The target is a JAB domain-containing protein from Paenibacillus.

Target sequence: MTTTPIYAQLTPEAYELLAELCAGALPHEACGVLSGAYVDVNESGASLPTARFLRVTSVHAVRNAALRPEKQFSFDPADWIRAHYDMQKNRQTLVGFFHSHPASLPVPSIADQAGLPADGSGISYWIVSPQLDDGRRLLIQPYWLQGSRLSPLMLAQISV

Starting binder: SLREENKNLIKTIIKYYIFFVFNFGNDDDDDLAGMSPAELRKYMIDEMMEVLKDDPDAVEVAKEIKKQ

This is the structural model for those sequences.
Amino acid sequence: MTTTPIYAQLTPEAYELLAELCAGALPHEACGVLSGAYVDVNESGASLPTARFLRVTSVHAVRNAALRPEKQFSFDPADWIRAHYDMQKNRQTLVGFFHSHPASLPVPSIADQAGLPADGSGISYWIVSPQLDDGRRLLIQPYWLQGSRLSPLMLAQISV
Amino acid sequence: SLREENKNLIKTIIKYYIFFVFNFGNDDDDDLAGMSPAELRKYMIDEMMEVLKDDPDAVEVAKEIKKQ
């Protein structure tokens, strides 16, 4: 069973990729898949992990096939499959999904209904809002998706 | 095994694809708006299988998921 991370991180490279993808899709919503790692932290002498971080290291665009792509997203099925196979081929670990809100805050418009299948795993879900005056600045809110619930995660930046 | 890894990947692909349609679906699509949840699930699996139809592991996974 996957333990809920205490916070999420984006590497600088993942942030740049996300900004480029979201800006390049405007005025449409961008969407895709996130790869990275779960990092466990143990205090010295502790017998059990004390914390878990989610680290996103790469971003993989999936074509938005929605009928109204400026307000909605839908994963193109062939491109969705390609992205997952590419991650497996490159030994990249799936850690989440994202979509962008080109004209609104990074808050879910449809909250929290159907649960994931009973395999017990959680996954991260990221909503991203590009800033209108600065196309390189993003407002980002990651969530932990488990069962039928989205729970906000605290976003920390990796120092460079 | 490689076969089990491929089946697990296909399960992940189909599981999350269906999840996003049910939770973030487009209400403006007339073809989808008239479907029951069971019809929509079958439609989504069939859409995935148009891409995956040549992979026998995908055929097996699709049968298991349709039973659920």

Every structure and outcome below is computed, and none rests on a binding measurement.

## Mutant 1: Phe20Tyr

The Phe20Tyr variant is predicted to bind the target about as well as the starting design. Phe20, on the binder's first helix, sits among the target's aromatic Phe73, Phe75, Trp80, Phe97 and Tyr125. Tyrosine stays against Phe73, Phe75 and Tyr125 but leaves the other two as the pose shifts. Keeping the ring may be what makes the added hydroxyl tolerable. The starting design remains the best so far.

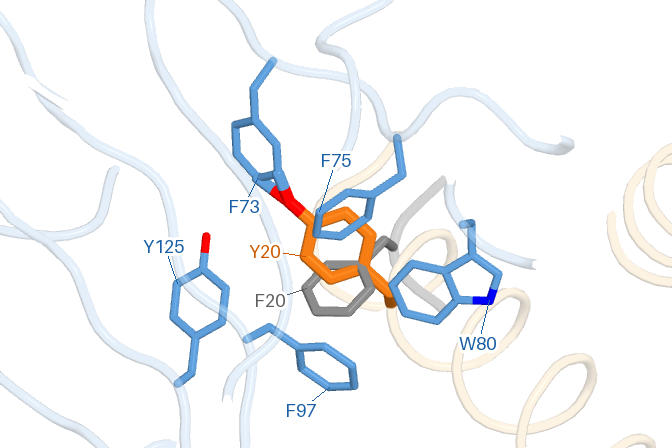
Phe20Tyr, with the old side chain gray, the new one orange, and target Phe73, Phe75, Trp80, Phe97 and Tyr125 blue. Only one of the repeated predictions is pictured each time, with dashes for its possible hydrogen bonds; the discussion ignores those that don't recur across predictions.

## Mutant 2: Tyr17Leu

There is reason to expect that Tyr17Leu makes binding much weaker. Tyr17, also on the first helix, lies against target Phe75, Pro77 and Trp80. Leucine trades Phe75 for Ile81, the binder shifts, and its Asp28 loses a salt bridge to target Arg68. Hydrophobicity alone seems insufficient here, perhaps because this surface suits a long, flat ring. Tyr17 stays.

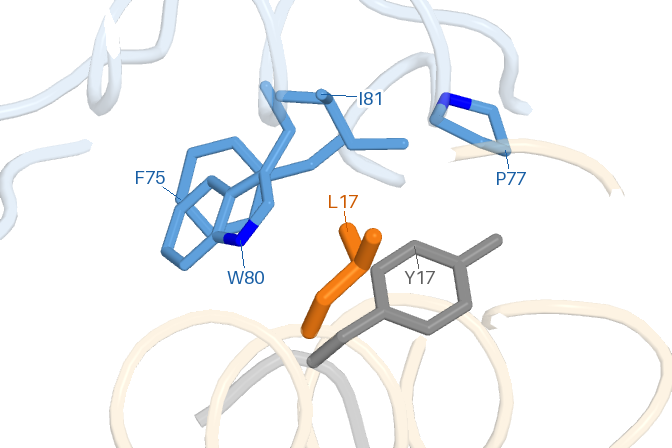
Tyr17Leu beside target Phe75, Pro77, Trp80 and Ile81.

## Mutant 3: Leu9Ile and Asn23Asp

After Leu9Ile and Asn23Asp, the binder is predicted to show a large loss in affinity. In the starting design, Leu9 rests against target His84, Tyr85 and Gln88, and Asn23 hydrogen-bonds to the backbone of target Ala114. The mutant cannot be placed reliably, so its contacts are unknown. Isoleucine branches closer to the helix backbone, and aspartate lacks asparagine's hydrogen-bond donor; either could matter. Both are dropped.

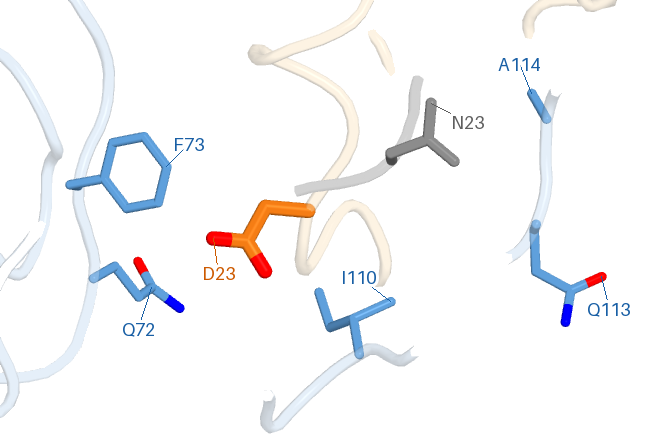
Asn23Asp laid onto the earlier design's pose, with target Gln72, Phe73, Ile110, Gln113 and Ala114.

## Mutant 4: Leu52Gln

In the models, Leu52Gln performs far worse than the best design so far. Leu52, on the binder's second helix, covers target Ile81 and Tyr85. No dependable complex emerges with glutamine. A polar amide is plausibly a poor partner for this greasy patch, although it might also unsettle the binder's own fold. Leucine is retained.

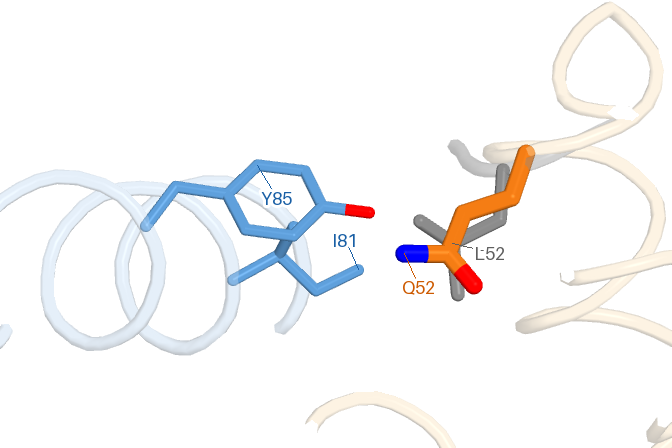
Leu52Gln laid onto the earlier design's pose, with target Ile81 and Tyr85.

## Mutant 5: Ile13Arg and Asp28Leu

The variant with Ile13Arg and Asp28Leu is expected to bind far more weakly. Ile13, on the first helix, touches target His84 and Tyr85 and has a backbone-mediated hydrogen bond with target Trp80. Asp28, in a binder loop, pairs with target Arg68. The mutant's position on the target is uncertain. It brings a charge to a largely nonpolar site and removes a salt bridge partner, and these effects cannot be separated. Neither substitution is kept.

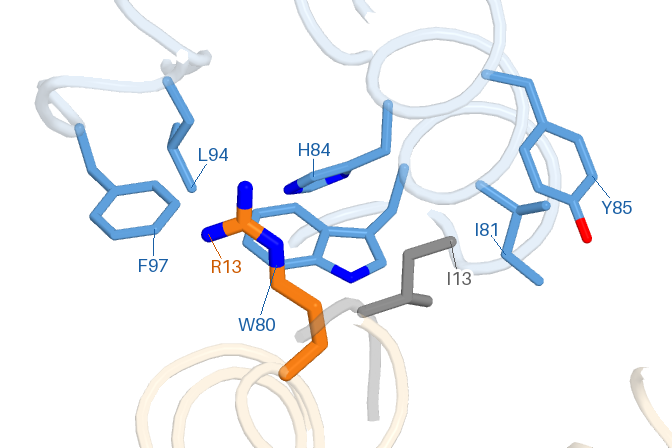
Ile13Arg laid onto the earlier design's pose, with target Trp80, Ile81, His84, Tyr85, Leu94 and Phe97.

## Mutant 6: Tyr17Lys and Phe20Asn

We can expect Tyr17Lys with Phe20Asn to make binding much weaker. Both original rings lie against target Phe75 and Trp80. Lys17 finds no stable partner, and Asn20 reaches only target Phe73. The pose shifts, and binder Phe24 leaves target Phe73 and Tyr125. Polar side chains probably cannot replace the rings in this aromatic cluster, though the share of each is unknown. Both are rejected.

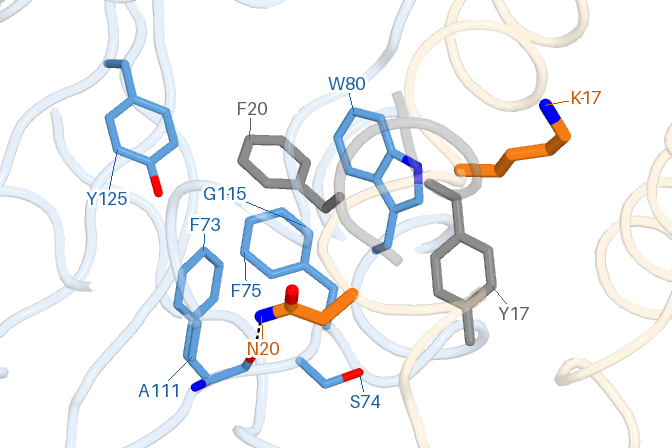
Tyr17Lys and Phe20Asn with target Phe73, Ser74, Phe75, Trp80, Ala111, Gly115 and Tyr125.

## Mutant 7: Leu9Phe

After Leu9Phe, the binder is predicted to lose affinity relative to the best design so far. Phenylalanine meets the same target residues as leucine: His84, Tyr85 and Gln88. Farther along the helix, binder Phe20 loses touch with target Phe73. The local contacts do not explain the loss, though the bulkier ring may seat the helix less well. Leu9 stays.

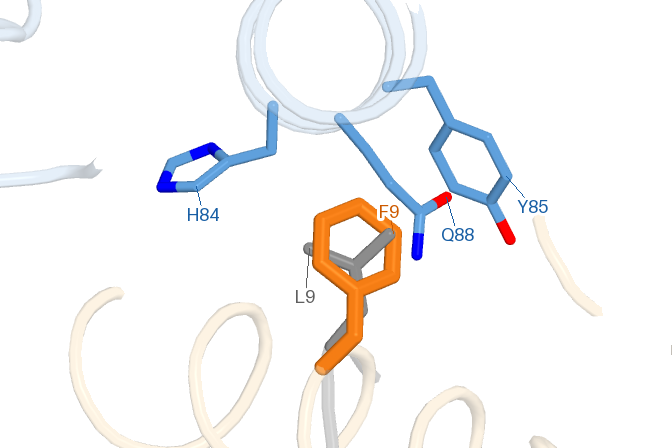
Leu9Phe against target His84, Tyr85 and Gln88.

## Mutant 8: Leu9Ala and Tyr16Val

The computed performance of Leu9Ala with Tyr16Val falls far below that of the best design so far. Ala9 only grazes the target residues that leucine covers. Tyr16, on the first helix, spans target Trp80, Leu94, Phe97, Leu116 and Ile123, while valine misses Leu116 and Ile123. The binder shifts, and its Phe20 leaves target Trp80 and Tyr125. Shrinking both side chains probably leaves the interface underfilled, but neither can be blamed alone. Both are discarded.

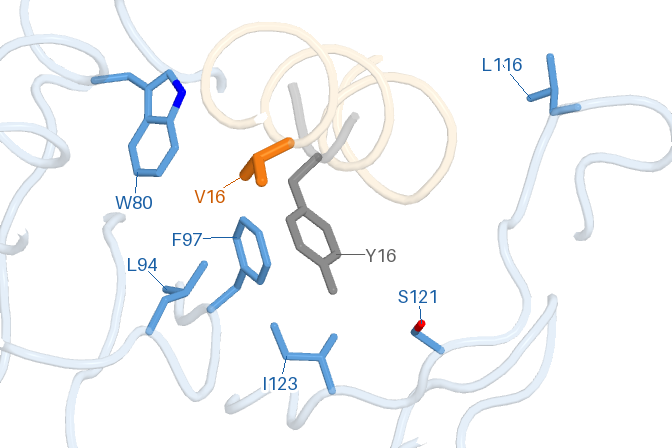
Tyr16Val with target Trp80, Leu94, Phe97, Leu116, Ser121 and Ile123.

## Mutant 9: Leu9Phe and Phe24Val

The variant with Leu9Phe and Phe24Val is predicted to bind much more weakly. Phe9 again keeps leucine's partners. Phe24, late in the first helix, touches target Phe73 and Tyr125, whereas valine reaches only Phe73, and the pose shifts. Since Leu9Phe alone costs less, losing the ring at position 24 probably adds to the damage. The starting design is still the best so far.

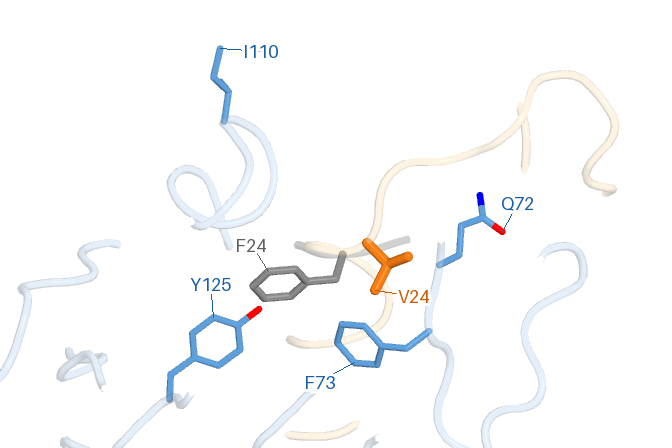
Phe24Val with target Gln72, Phe73, Ile110 and Tyr125.

## Mutant 10: Asn23Lys and Tyr43Phe

The predictions suggest that Asn23Lys with Tyr43Phe makes binding stronger. Position 23 gives up its hydrogen bond to target Ala114, and lysine lies against target Leu116 instead. On the second helix, Tyr43 has no lasting target contact, but Phe43 meets target Pro77. Binder Ile13 and Met44 also gain target Ile81, while binder Glu47 and Met48 leave Pro77. Lysine's long hydrocarbon stem and the removal of a hydroxyl could each favor nonpolar contact, so credit belongs to the pair. Both are carried forward.

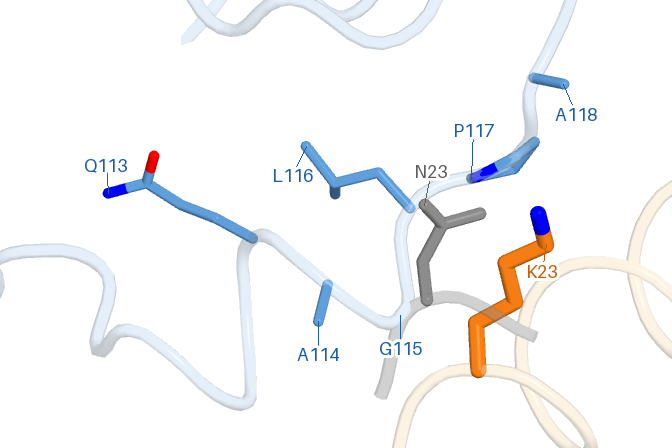
Asn23Lys beside target Gln113, Ala114, Gly115, Leu116, Pro117 and Ala118.

## Mutant 11: Asp55Asn

After Asp55Asn, a loss in affinity is expected relative to the new best design. In that design, Asp55, in the loop after the second helix, rests against target Tyr85 and hydrogen-bonds to it. Asparagine hardly reaches Tyr85, the pose shifts, and binder Ile13 and Met44 leave target Ile81. A carboxylate accepts a hydrogen bond more strongly than an amide does, which may explain the preference. Asp55 stays.

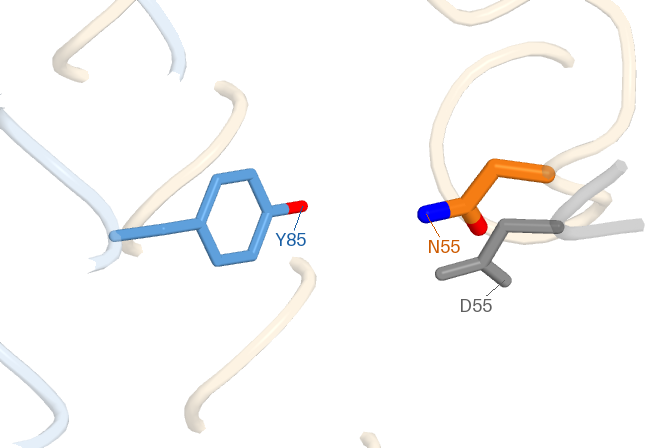
Asp55Asn and target Tyr85, with the old binder laid onto the new pose.

## Mutant 12: Lys23Pro

The Lys23Pro variant performs worse in the models than the best design so far. Lysine's contact with target Leu116 disappears, proline only brushes target Ala111 and Gly115, and the binder shifts. Proline is short and has no backbone NH for helical hydrogen bonding, so it may both lose reach and distort the first helix. Lys23 is retained.

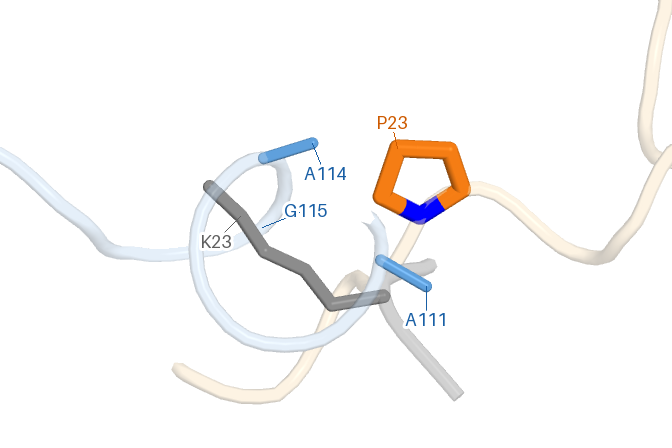
Lys23Pro with target Ala111, Ala114 and Gly115, the old binder laid onto the new pose.

## Mutant 13: Ala58Ile

The Ala58Ile variant is predicted to bind better than the best design so far. Ala58, on the binder's third helix, makes no consistent target contact. Isoleucine reaches target Tyr85, and binder Asn6 replaces binder Glu5 in hydrogen-bonding to target Gln88. The larger nonpolar side chain probably helps by covering more of the Tyr85 ring. Ile58 joins Lys23 and Phe43 in the best design so far.

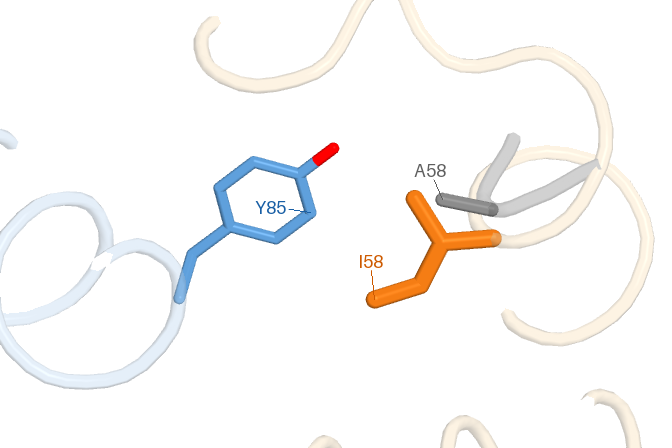
Ala58Ile next to target Tyr85.

## Mutant 14: Lys11Asp and Met48Ile

There is reason to expect that Lys11Asp with Met48Ile leaves binding about the same. Position 11, on the first helix, has no regular target partner with either charge. At position 48, on the second helix, isoleucine touches target Ile81 just as methionine does. Binder Asn26 gains a hydrogen bond to target Gln72, and binder Asp28 regains its salt bridge to target Arg68, without a net benefit. Neither substitution is adopted.

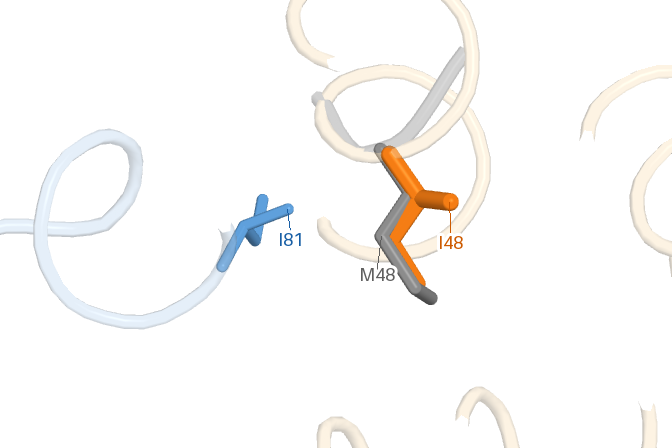
Met48Ile beside target Ile81.

## Mutant 15: Asn6Tyr

After Asn6Tyr, predicted affinity is about level with the best design so far. Asn6, early in the first helix, hydrogen-bonds to target Gln88. Tyrosine instead leans on target Tyr85 and hydrogen-bonds to target Lys89, while binder Glu5 takes over Gln88. This edge of the interface appears to accept either arrangement. Asn6 stays.

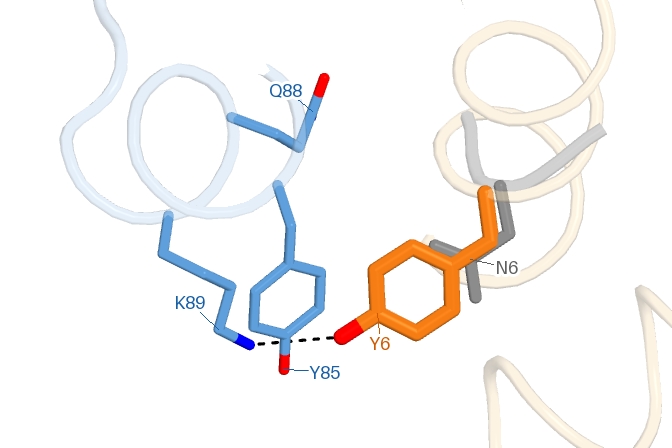
Asn6Tyr with target Tyr85, Gln88 and Lys89.

## Mutant 16: Met48Ile

On its own, Met48Ile performs in the models on par with the best design so far. Both side chains touch target Ile81, so either nonpolar shape seems adequate. The pose shifts, with binder Tyr16 and Phe19 gaining target Pro117 and binder Tyr17 losing target Phe75. This result also suggests that Lys11Asp has little effect in mutant 14. Methionine is retained.

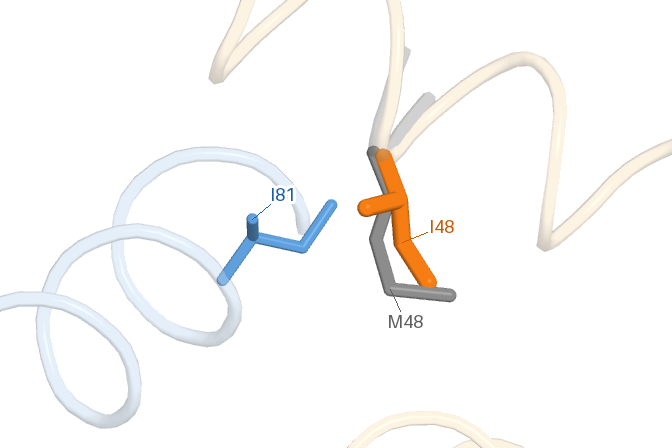
Met48Ile, made alone, beside target Ile81.

## Mutant 17: Asp28Pro and Leu32Ile

The variant with Asp28Pro and Leu32Ile is expected to bind about as well as the best design so far. Neither original loop residue holds a steady target contact in that design, and Pro28 makes none either. Ile32 reaches target Pro77, with no overall gain for the pair. Asp28's salt bridge therefore seems dispensable at this stage. Neither substitution is carried forward.

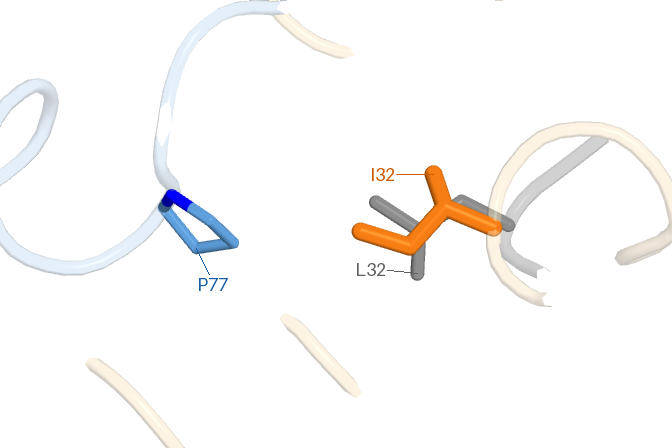
Leu32Ile near target Pro77.

## What the target favors

The best design overall is mutant 13, which carries Asn23Lys, Tyr43Phe and Ala58Ile. Its interface is modelled with confidence, and it is predicted to bind better than the starting design.

Final binder: SLREENKNLIKTIIKYYIFFVFKFGNDDDDDLAGMSPAELRKFMIDEMMEVLKDDPDIVEVAKEIKKQ

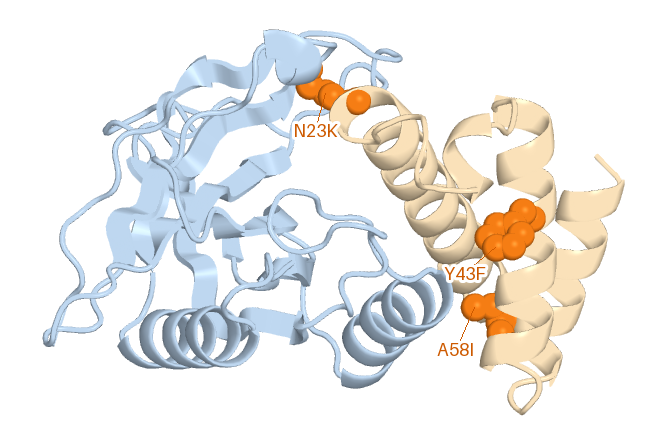
The final complex, with the target pale blue, the binder pale orange, and side chains that differ from the start as orange spheres.

The predictions favor a row of aromatic side chains on the binder's first helix. Tyr16, Tyr17, Phe20 and Phe24 together cover the target surface around Phe73, Phe75, Trp80, Phe97 and Tyr125. Position 20 accepts tyrosine, but every mutant that removes one of these rings fares much worse, although only Tyr17Leu is tested alone.

The target's helical patch at Pro77, Ile81, His84 and Tyr85 favors nonpolar partners of suitable size: binder Leu9, Ile13, Phe43, Leu52 and Ile58, with methionine or isoleucine at 48. Among polar residues, binder Asp55 is preferred to asparagine beside target Tyr85. Lysine suits binder position 23, though it is introduced together with Phe43 and its contact varies: in the final model it hydrogen-bonds to the backbone of target Ser148.

Binder positions 6, 11, 28 and 32 appear more forgiving in the later designs, and extra contacts there do not guarantee a gain. The predictions argue against trading the central rings for smaller or polar side chains, against the bulk of phenylalanine at 9, against proline at 23, and against polar glutamine at 52.